# Side-chain replacements in an antibody Fv against a bacterial domain

How does an antibody cover a surface where nonpolar side chains lie next to carboxylates? Burying the former is usually favorable, while burying the latter strips away water that something must replace. This site, built largely of β-strands, poses that problem. It belongs to a bacterial gamma-butyrobetaine hydroxylase-like N-terminal domain-containing protein.

Target sequence: MASPSSWQPLGEFLVVVWDDGHESYYPLEELRRACPCAGCSGEPDLFGRLSVGPKPQYLPASFQIRSINPIGNYALQPTWMDNHSYGIWTFERLRAICPCQECRSS

Starting Fv: VH: EVQLVQSGAEVKKPGSSVKVSCKASGGTFRDLGISWVRQAPGQGLEWMGGIIILVDKTNYAQKFQGRVTITADESTSTAYMELSSLRSEDTAVYYCARLHDIPNKYPPSWGQGTLVTVSS VL: NFMLTQPHSVSESPGKTVTISCTRSSGNIKKYAVYWYQQRPGSAPTTVIYRNKKRPSGVPDRFSGSIDSSSNSASLTISGLKTEDEADYYCQSHGNSIFTRVFGGGTKLTVL

A model of the two together, with the target as the first chain:
């Protein structure tokens, strides 16, 4: 399984460069709307925890990244400008949703 | 596959500028990352800079910073490299190449090269 | 800044195997994909290996790529050498920025 070598928000995208040479350009709005956390997805998070309460309303700040923290050697955790930080994106999940033609056509 | 076709050879005087074009076909132009690579006679390949068209982001090798400008025109699917303040040591073949700056379905592809000769 | 170092030249007989090395001076080679280009005299480069070990369509399977983390290097291996393999070979990898690219100095392969 390939791992990210680097990541950086640029304009309206999150750019991830993978150690196998692949480059992923994730539109920030689509990334935010696909957040895997329990509150956004309704499913348990990576640790089996469920979020209770209403789903968040999106603001313009919801689609801008404040920071991204690596989690161990397996995931990235963005903090959005609306202070949402509950999504833990495994490298496997990030790669699976890459919007490029190679990933989508396979 | 992406194909890259470059403009023809040029002869220039020292102190002038050159602008080489690189027309892309066989892909979605906005998704491309186009690099410019030159090769002086008898020398190796030298990366000059590149553009990621999707995010309109350029980066230049330090050696060329301030003399090179790389642009792209989506309406014509064409990238450009302009090198200013030409000197005789800028005599080289200039290639455009897709060097994996963007999600790619295909391996890197190269233009045919453009010979630029700088002589008095 | 870093360099990709290749031998200046290598030679080997037809039918034999040659390995061309590409050593990264700083940063972990395993984190940055390596590409290999063949250039015959008077021609543009062509890709023989991309993303460490993948072969484009039309490239014979006698061309292979590998990564050795212990020496921080990549290798292009050409088995069953043919006279048409005589060319210059360049490795290329990502720089320290996601947009930069670095080429090795090139290796002249002579098939004797």
């Amino acid at each position: 399984m390939a791992s990210p070598s680097s990541w950086q928000p640029l304009g309206e995208f999150l750019v991830v460069v993978w150690d196998d040479g692949h480059e992923s350009y994730y539109p920030l709005e689509e990334l935010r709307r696909a957040c895997p956390c329990a509150g956004c997805s309704g499913e348990p998070d990576l640790f089996g925890r469920l979020s209770v309460g209403p789903k968040p309303q999106y603001l313009p700040a919801s689609f801008q990244i404040r920071s991204i923290n690596p989690i161990g050697n397996y995931a990235l955790q963005p903090t959005w400008m609306d202070n949402h930080s509950y999504g833990i994106w495994t490298f496997e999940r990030l790669r699976a949703i890459c919007p490029c033609q190679e990933c989508r056509s396979s | 596959e992406v194909q890259l076709v470059q403009s023809g050879a040029e002869v220039k005087k020292p102190g002038s500028s050159v602008k080489v074009s690189c027309k892309a076909s066989g892909g979605t132009f906005r998704d491309l990352g186009i690099s410019w690579v030159r090769q002086a006679p008898g020398q190796g390949l030298e990366w000059m800079g590149g553009i990621i068209i999707l995010v309109d982001k350029t980066n230049y090798a330090q050696k060329f910073q301030g003399r090179v400008t790389i642009t792209a025109d989506e309406s014509t699917s064409t990238a450009y490299m302009e090198l200013s303040s030409l000197r005789s040591e800028d005599t080289a073949v200039y290639y455009c190449a897709r060097l994996h700056d963007i999600p790619n379905k295909y391996p890197p592809s190269w233009g045919q090269g453009t010979l630029v000769t700088v002589s008095s | 800044n870093f360099m990709l170092t290749q031998p200046h030249s290598v030679s080997e007989s037809p039918g034999k195997t040659v390995t061309i090395s590409c050593t990264r001076s700083s940063g972990n080679i395993k984190k940055y994909a390596v590409y290999w280009y063949q250039q015959r005299p008077g021609s543009a480069p062509t890709t023989v290996i991309y993303r460490n070990k993948k072969r484009p369509s039309g490239v014979p399977d006698r061309f292979s790529g590998s990564i050795d983390s212990s020496s921080n290097s990549a290798s292009l291996t050409i088995s069953g050498l043919k006279t048409e393999d005589e060319a210059d070979y360049y490795c290329q990898s990502h720089g320290n920025s996601i947009f930069t690219r670095v080429f090795g100095g090139g290796t002249k392969l002579t098939v004797l």

Binder residues are marked VH or VL, and numbering runs sequentially along each chain instead of following an antibody scheme. All structures and changes in binding are computed predictions, not measurements. Each design makes one replacement in the parent sequence, meaning the best sequence so far.

## 1. VH Ile102 to Lys

Problem: What happens when VH Ile102, in CDR-H3, becomes Lys?

Solution: Predicted affinity increases greatly, and Lys102 enters the parent sequence. Both side chains rest against target Tyr25. Elsewhere, VH Asn104 gains a hydrogen bond to the target Glu23 backbone and VL Ile98 reaches target Trp7 and Gln8, while VL Arg51 loses its packing with target Asp20. Lysine plausibly keeps a hydrocarbon contact while adding a charge suited to the acidic surroundings.

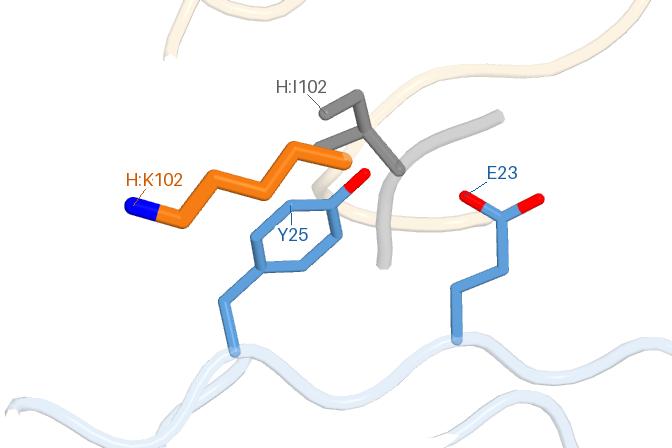
VH Ile102 to Lys, with the old side chain in gray, the new one in orange, and target Glu23 and Tyr25 in blue. Only one of the repeated predictions is pictured each time, with dashes for its possible hydrogen bonds; the text follows the consensus of the predictions, so the two can differ.

## 2. VH Val55 to Tyr

Problem: How does CDR-H2 respond to changing VH Val55 to Tyr?

Solution: The design is far inferior by the score, so Val stays. Valine nestles against target Leu10, Phe13 and Tyr25, whereas the Tyr variant cannot be placed reliably on the target. A large ring may crowd this nonpolar patch, though no dependable structure confirms it.

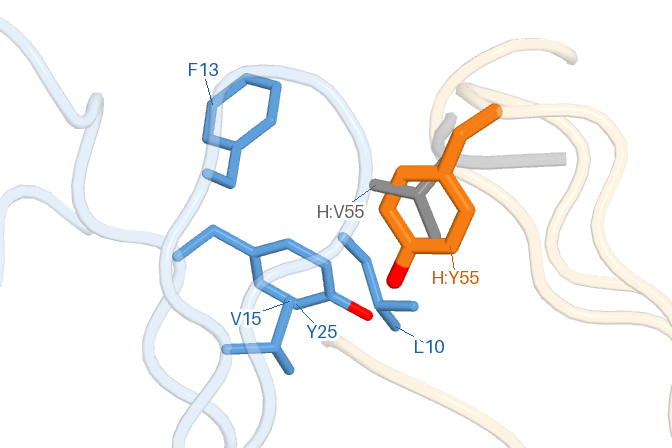
VH Val55 to Tyr, laid onto the parent's pose, with target Leu10, Phe13, Val15 and Tyr25.

## 3. VL Ile98 to Leu

Problem: Changing VL Ile98 to Leu moves a methyl branch in CDR-L3. Does it matter?

Solution: Predicted affinity is about the same, and Ile is kept. Leucine retains contact with target Ser6, Val15 and Val17 but gives up Trp7 and Gln8, and the salt bridge from VL Arg51 to target Asp20 disappears. In this parent sequence, the remaining contacts appear sufficient.

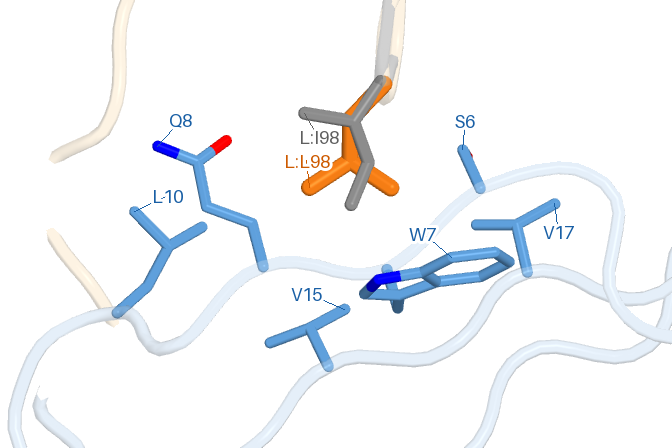
VL Ile98 to Leu among target Ser6, Trp7, Gln8, Val15 and Val17.

## 4. VL Ala33 to Gly

Problem: What follows from trimming VL Ala33, in CDR-L1, to Gly?

Solution: This is expected to reduce affinity sharply, and Ala remains. Alanine only grazes target Asp19, Asp20 and Gly21, yet the Gly variant has no trustworthy binding geometry. Such light contacts do not explain the loss; glycine's flexibility may unsettle the loop.

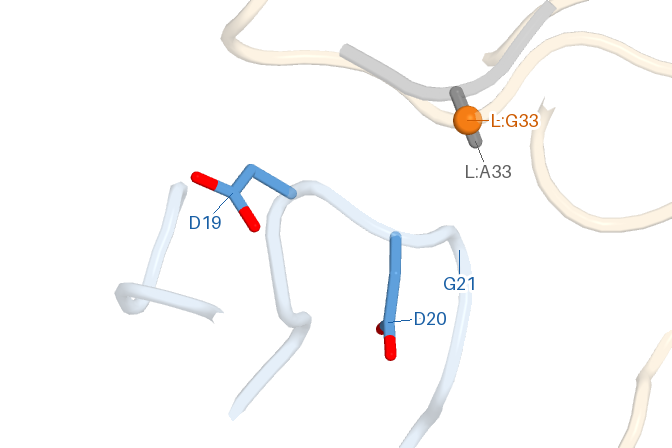
VL Ala33 to Gly beside target Asp19, Asp20 and Gly21.

## 5. VL Ser97 to Asp

Problem: What does a negative charge do in CDR-L3 when VL Ser97 becomes Asp?

Solution: It is predicted to improve binding, and Asp97 is carried forward. Serine has no persistent target contact, aspartate merely brushes target Ser6, and VL Ile98 loses contact with target Gln8. The contacts offer no clear reason for the gain, which might come from loop conformation or longer-range electrostatics.

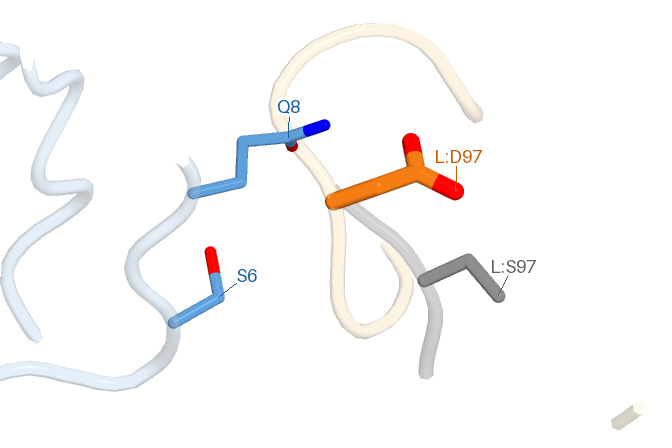
VL Ser97 to Asp near target Ser6 and Gln8.

## 6. VL Phe99 to Tyr

Problem: Changing VL Phe99 to Tyr adds a hydroxyl in CDR-L3. What is the effect?

Solution: Predicted affinity decreases, so Phe is retained. Phenylalanine lies against target Leu10. Tyrosine only skims target Gln8, while VL Ile98 picks up the Leu10 contact. One possible cause is the cost of accommodating a polar hydroxyl beside a nonpolar patch.

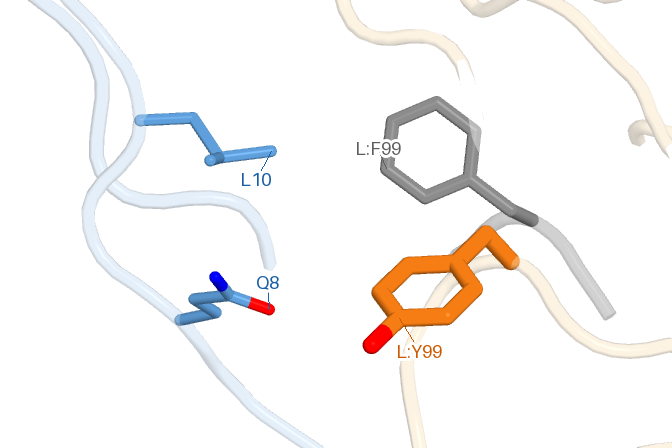
VL Phe99 to Tyr with target Gln8 and Leu10.

## 7. VL His94 to Arg

Problem: How does the design fare when VL His94, in CDR-L3, becomes Arg?

Solution: It is inferior by the score and is set aside. Histidine has only glancing contact with target Val17. Arginine presses against target Val17 and Glu23 and forms a salt bridge with the latter, but VH His100 loses both its hydrogen bond and its packing with Glu23. The new bridge seems to displace an existing partner at a net cost.

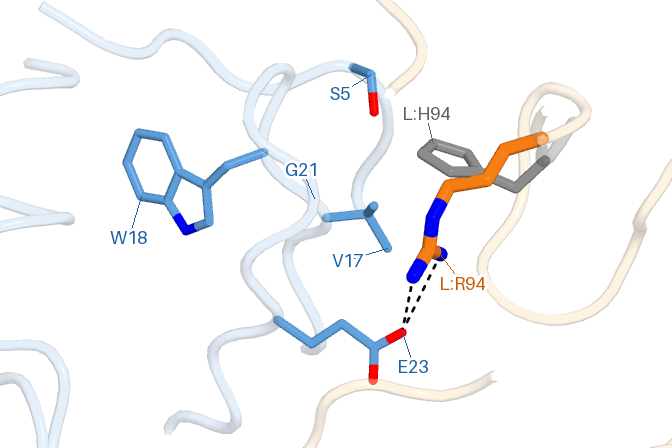
VL His94 to Arg with target residues including Val17 and Glu23.

## 8. VH Pro103 to Thr

Problem: What comes of changing VH Pro103 to Thr in CDR-H3?

Solution: The design is superior by the score and becomes the parent sequence. Proline makes no lasting target contact in the preceding parent, and threonine just reaches target Cys100 and Glu102. The salt bridge from VL Arg101 to target Glu23 is lost. These changes do not account for the gain; removing proline's ring may let the loop settle more favorably.

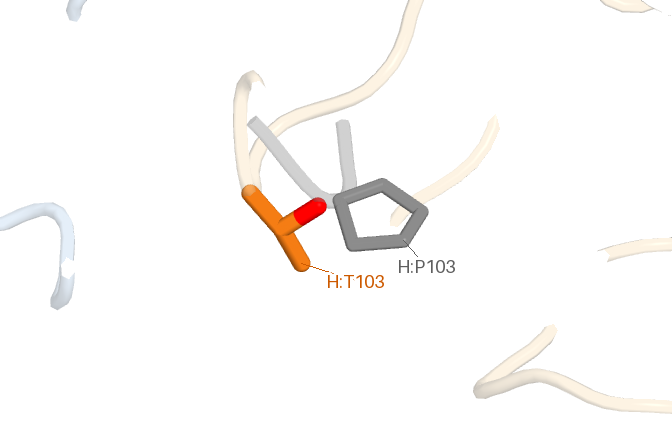
VH Pro103 to Thr, with no target residue near enough to draw.

## 9. VL Asn28 to Ser

Problem: Does shortening VL Asn28 to Ser in CDR-L1 alter predicted binding?

Solution: Predicted binding is essentially unchanged, and Asn stays. Neither residue engages the target consistently, which fits an exchange of small polar side chains outside the interface.

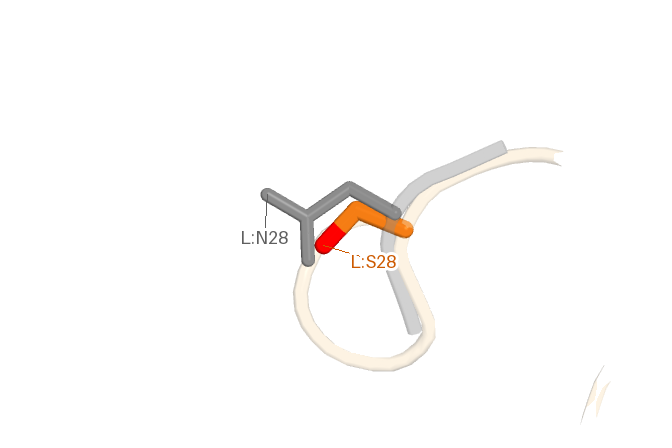
VL Asn28 to Ser, with no target residue within drawing range.

## 10. VL Ile98 to Thr

Problem: Threonine is β-branched like isoleucine, but smaller and polar. What happens when VL Ile98 becomes Thr?

Solution: The replacement is predicted to impair binding and is dropped. Isoleucine spans target Ser6, Trp7, Leu10, Val15 and Val17. Threonine trades that packing for a hydrogen bond to target Gln8, and VL Arg101 regains its salt bridge with target Glu23. The polar gains apparently cannot repay the lost nonpolar burial.

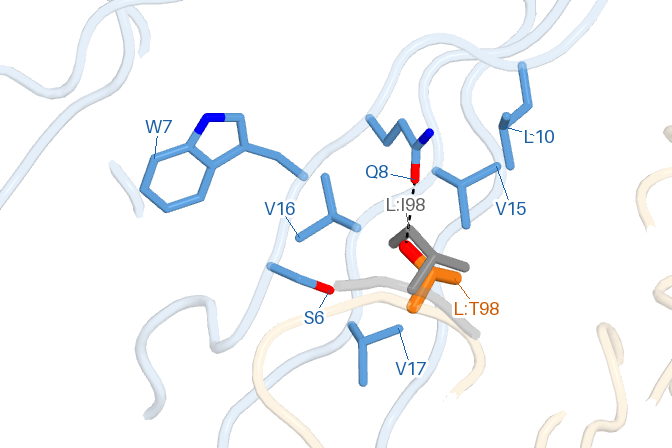
VL Ile98 to Thr with target Ser6, Trp7, Gln8, Leu10, Val15 and Val17.

## 11. VH His100 to Pro

Problem: What is the result of changing VH His100 to Pro in CDR-H3?

Solution: Predicted affinity decreases steeply, so His remains. Proline still touches target Glu23 but cannot donate histidine's hydrogen bond, and the backbone bond from VH Asp101 to Glu23 also goes. VL Arg51 and VL Ile98 lose packing with target His22 and Trp7, respectively. New backbone bonds from VH Thr103 to target Gln101 and Glu102 suggest a shifted loop that leaves Glu23 short of donors.

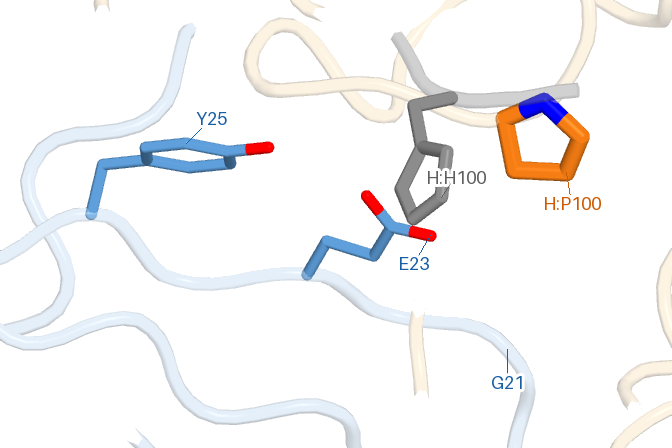
VH His100 to Pro beside target Gly21, Glu23 and Tyr25.

## 12. VL Phe99 to Leu

Problem: How does an aliphatic side chain compare when VL Phe99, in CDR-L3, becomes Leu?

Solution: The two are about level by the score, and Phe is kept. Leucine lacks phenylalanine's contact with target Leu10. VL Ile98 lets go of target Ser6 and Trp7, and VH Asp101 of target Glu23, while VH Thr103 and Asn104 gain contacts around target Glu102. These shifts may offset one another, and the ring itself appears dispensable.

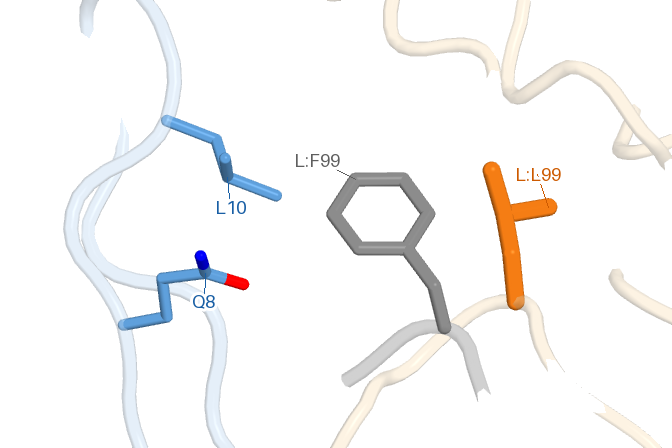
VL Phe99 to Leu near target Gln8 and Leu10.

## 13. VL Asp97 to Glu

Problem: What does lengthening VL Asp97 to Glu do in CDR-L3?

Solution: Predicted affinity holds steady, and Asp stays. The faint contact with target Ser6 vanishes. Elsewhere, VL Ala33 gains contacts with target Asp19 and Asp20, VL Arg51 swaps its Asp20 salt bridge for a hydrogen bond to target His22, and VH Asp101 loses its bond to target Glu23. Since either acid serves, charge may matter more here than reach.

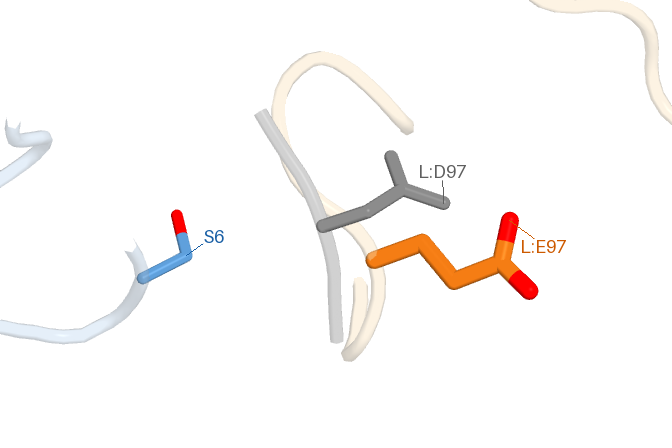
VL Asp97 to Glu next to target Ser6.

## 14. VH Asn104 to Ser

Problem: How does shortening VH Asn104 to Ser in CDR-H3 affect the design?

Solution: It is expected to reduce affinity, so Asn is retained. Both residues touch target His22 and hydrogen-bond to the target Glu23 backbone, but only asparagine also bonds to His22 and packs against Glu23. The longer amide probably serves both neighbors better. Added contacts from VH Thr103 to target Gln101 and from VL Arg101 to Glu23 do not make up the difference.

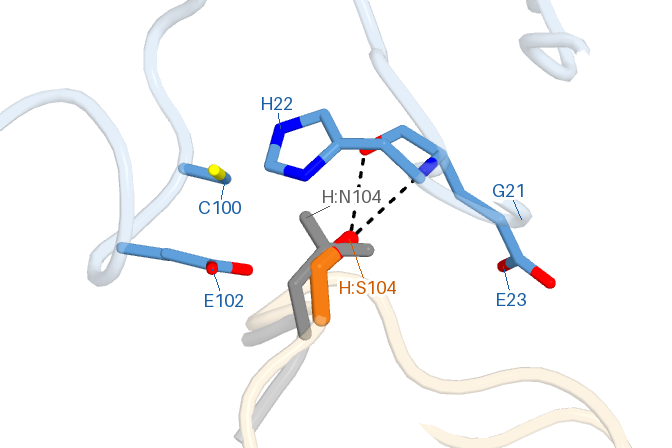
VH Asn104 to Ser with target residues including His22 and Glu23.

## 15. VL Arg51 to Ile

Problem: Changing VL Arg51 to Ile removes a positive charge from CDR-L2. With what result?

Solution: The replacement is predicted to impair binding severely, and Arg stays. Arginine forms a salt bridge with target Asp20, hydrogen-bonds to its backbone, and lies along Asp20, Gly21 and His22. Isoleucine keeps only the packing with Asp20 and Gly21. The lost interactions seem to outweigh any relief of repulsion from nearby target Arg95.

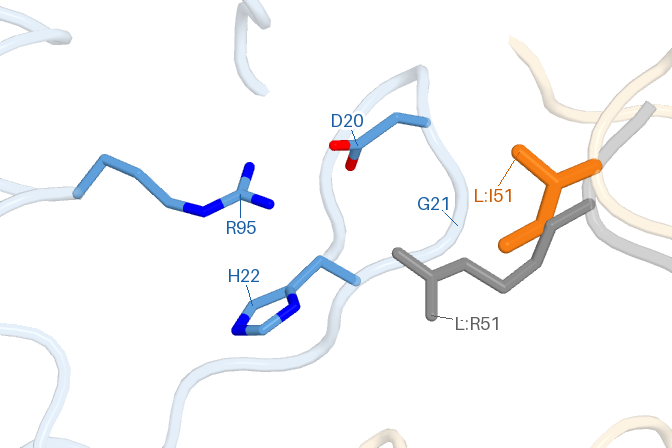
VL Arg51 to Ile among target Asp20, Gly21, His22 and Arg95.

## 16. VH Asp101 to His

Problem: What happens when the acidic VH Asp101 of CDR-H3 becomes His?

Solution: The design is inferior by the score, leaving the parent sequence unchanged. Aspartate bonds to target Glu23 through its backbone, whereas histidine scarcely meets it. Salt bridges appear from VL Lys54 to target Glu102 and from VL Arg101 to Glu23, without offsetting the loss. The Asp side chain may help hold its own backbone in position.

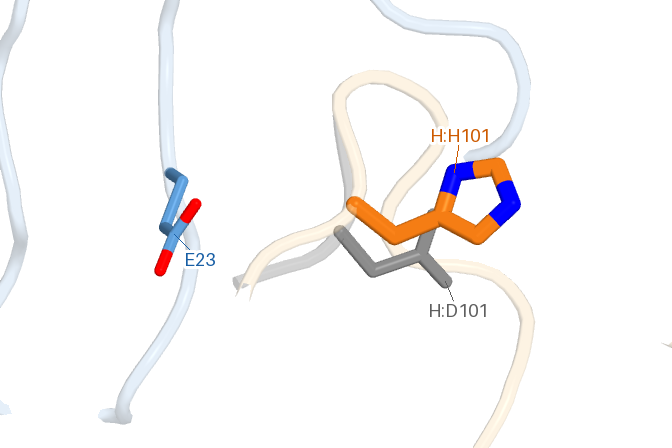
VH Asp101 to His beside target Glu23.

## 17. VH His100 to Lys

Problem: What is the effect of changing VH His100, in CDR-H3, to Lys?

Solution: Little change in affinity is expected, and His is kept. Lysine still packs against target Glu23, with a salt bridge in place of histidine's hydrogen bond. VH Thr103, VH Asn104 and VL Lys54 gain contacts with target Glu102, while VH Ile52 loses target Tyr25. Together with the Pro result, this suggests that the position needs a polar partner for Glu23 and an undistorted backbone.

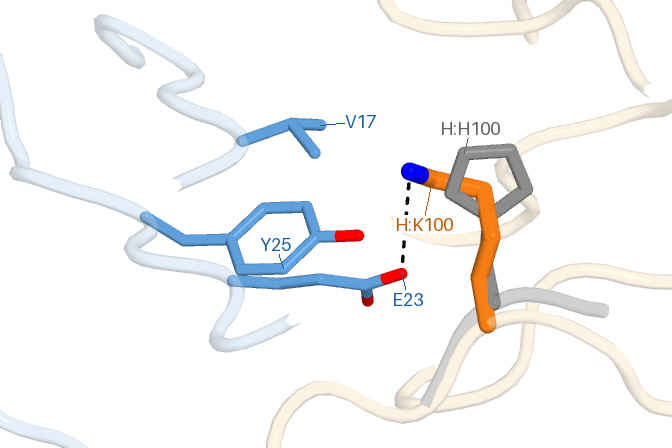
VH His100 to Lys with target Val17, Glu23 and Tyr25.

## 18. VL Ile98 to Leu

Problem: How does VL Ile98 to Leu fare in a parent sequence that now carries VL Asp97 and VH Thr103?

Solution: Predicted affinity decreases greatly, so Ile remains. Isoleucine covers target Ser6, Trp7, Leu10, Val15 and Val17, while the Leu variant yields no reliable complex. The same replacement was neutral in design 3. The intervening changes may have made the fit more sensitive to branching, but the contacts cannot establish why.

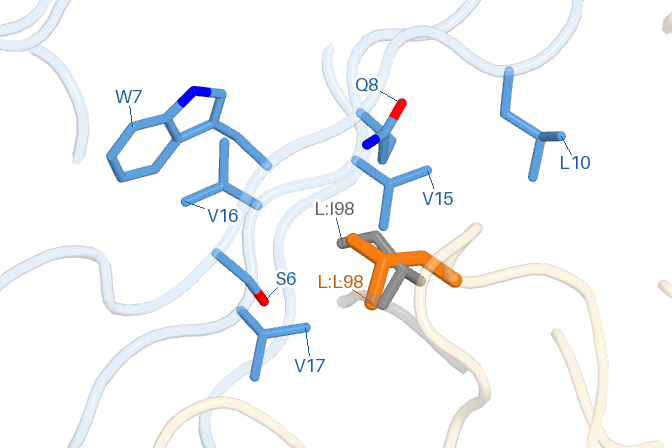
VL Ile98 to Leu with target Ser6, Trp7, Leu10, Val15 and Val17.

## The resulting design and what the target asks for

The best design combines VH Ile102 to Lys, VL Ser97 to Asp and VH Pro103 to Thr. It is far superior to the start by the score, and its interface is modelled with confidence.

Final Fv: VH: EVQLVQSGAEVKKPGSSVKVSCKASGGTFRDLGISWVRQAPGQGLEWMGGIIILVDKTNYAQKFQGRVTITADESTSTAYMELSSLRSEDTAVYYCARLHDKTNKYPPSWGQGTLVTVSS VL: NFMLTQPHSVSESPGKTVTISCTRSSGNIKKYAVYWYQQRPGSAPTTVIYRNKKRPSGVPDRFSGSIDSSSNSASLTISGLKTEDEADYYCQSHGNDIFTRVFGGGTKLTVL

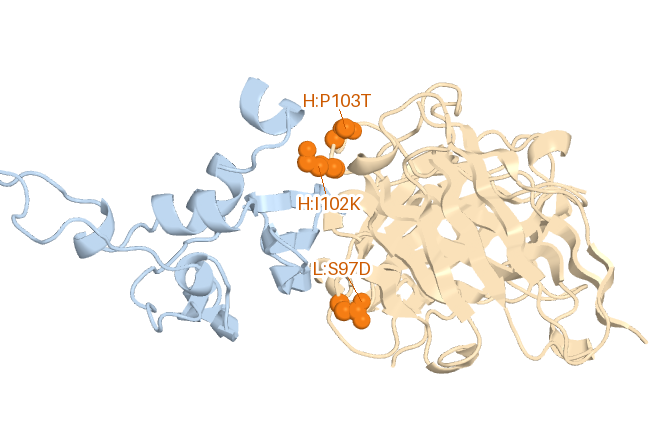
The whole final complex, with the target in pale blue, the binder in pale orange, and side chains that differ from the start as orange spheres.

On the nonpolar part of the site, the predictions favor closely fitted hydrocarbon. VH Ile52, Leu54 and Val55 together cover target Leu10, Phe13 and Tyr25, and VL Ile98 covers the patch around target Val15 and Val17. VL position 99 accepts either Phe or Leu.

On the acidic part, they favor well-placed donors and positive charge: VL Arg51 at target Asp20, His or Lys at VH position 100 for target Glu23, the VH Asp101 backbone at that same glutamate, and VH Asn104 across target His22 and Glu23. Lys is strongly preferred to Ile at VH position 102, against target Tyr25. At the rim, an acid at VL position 97 and Thr at VH position 103 are favored despite little direct contact.

The predictions argue against Tyr at VH position 55 or VL position 99, Thr or Leu at VL position 98 in the final sequence, Gly at VL position 33, and Pro at VH position 100. They also disfavor giving up the polar contacts of VL Arg51, VH Asp101 or VH Asn104, and adding a salt bridge, as VL Arg94 does, that displaces an existing partner of target Glu23.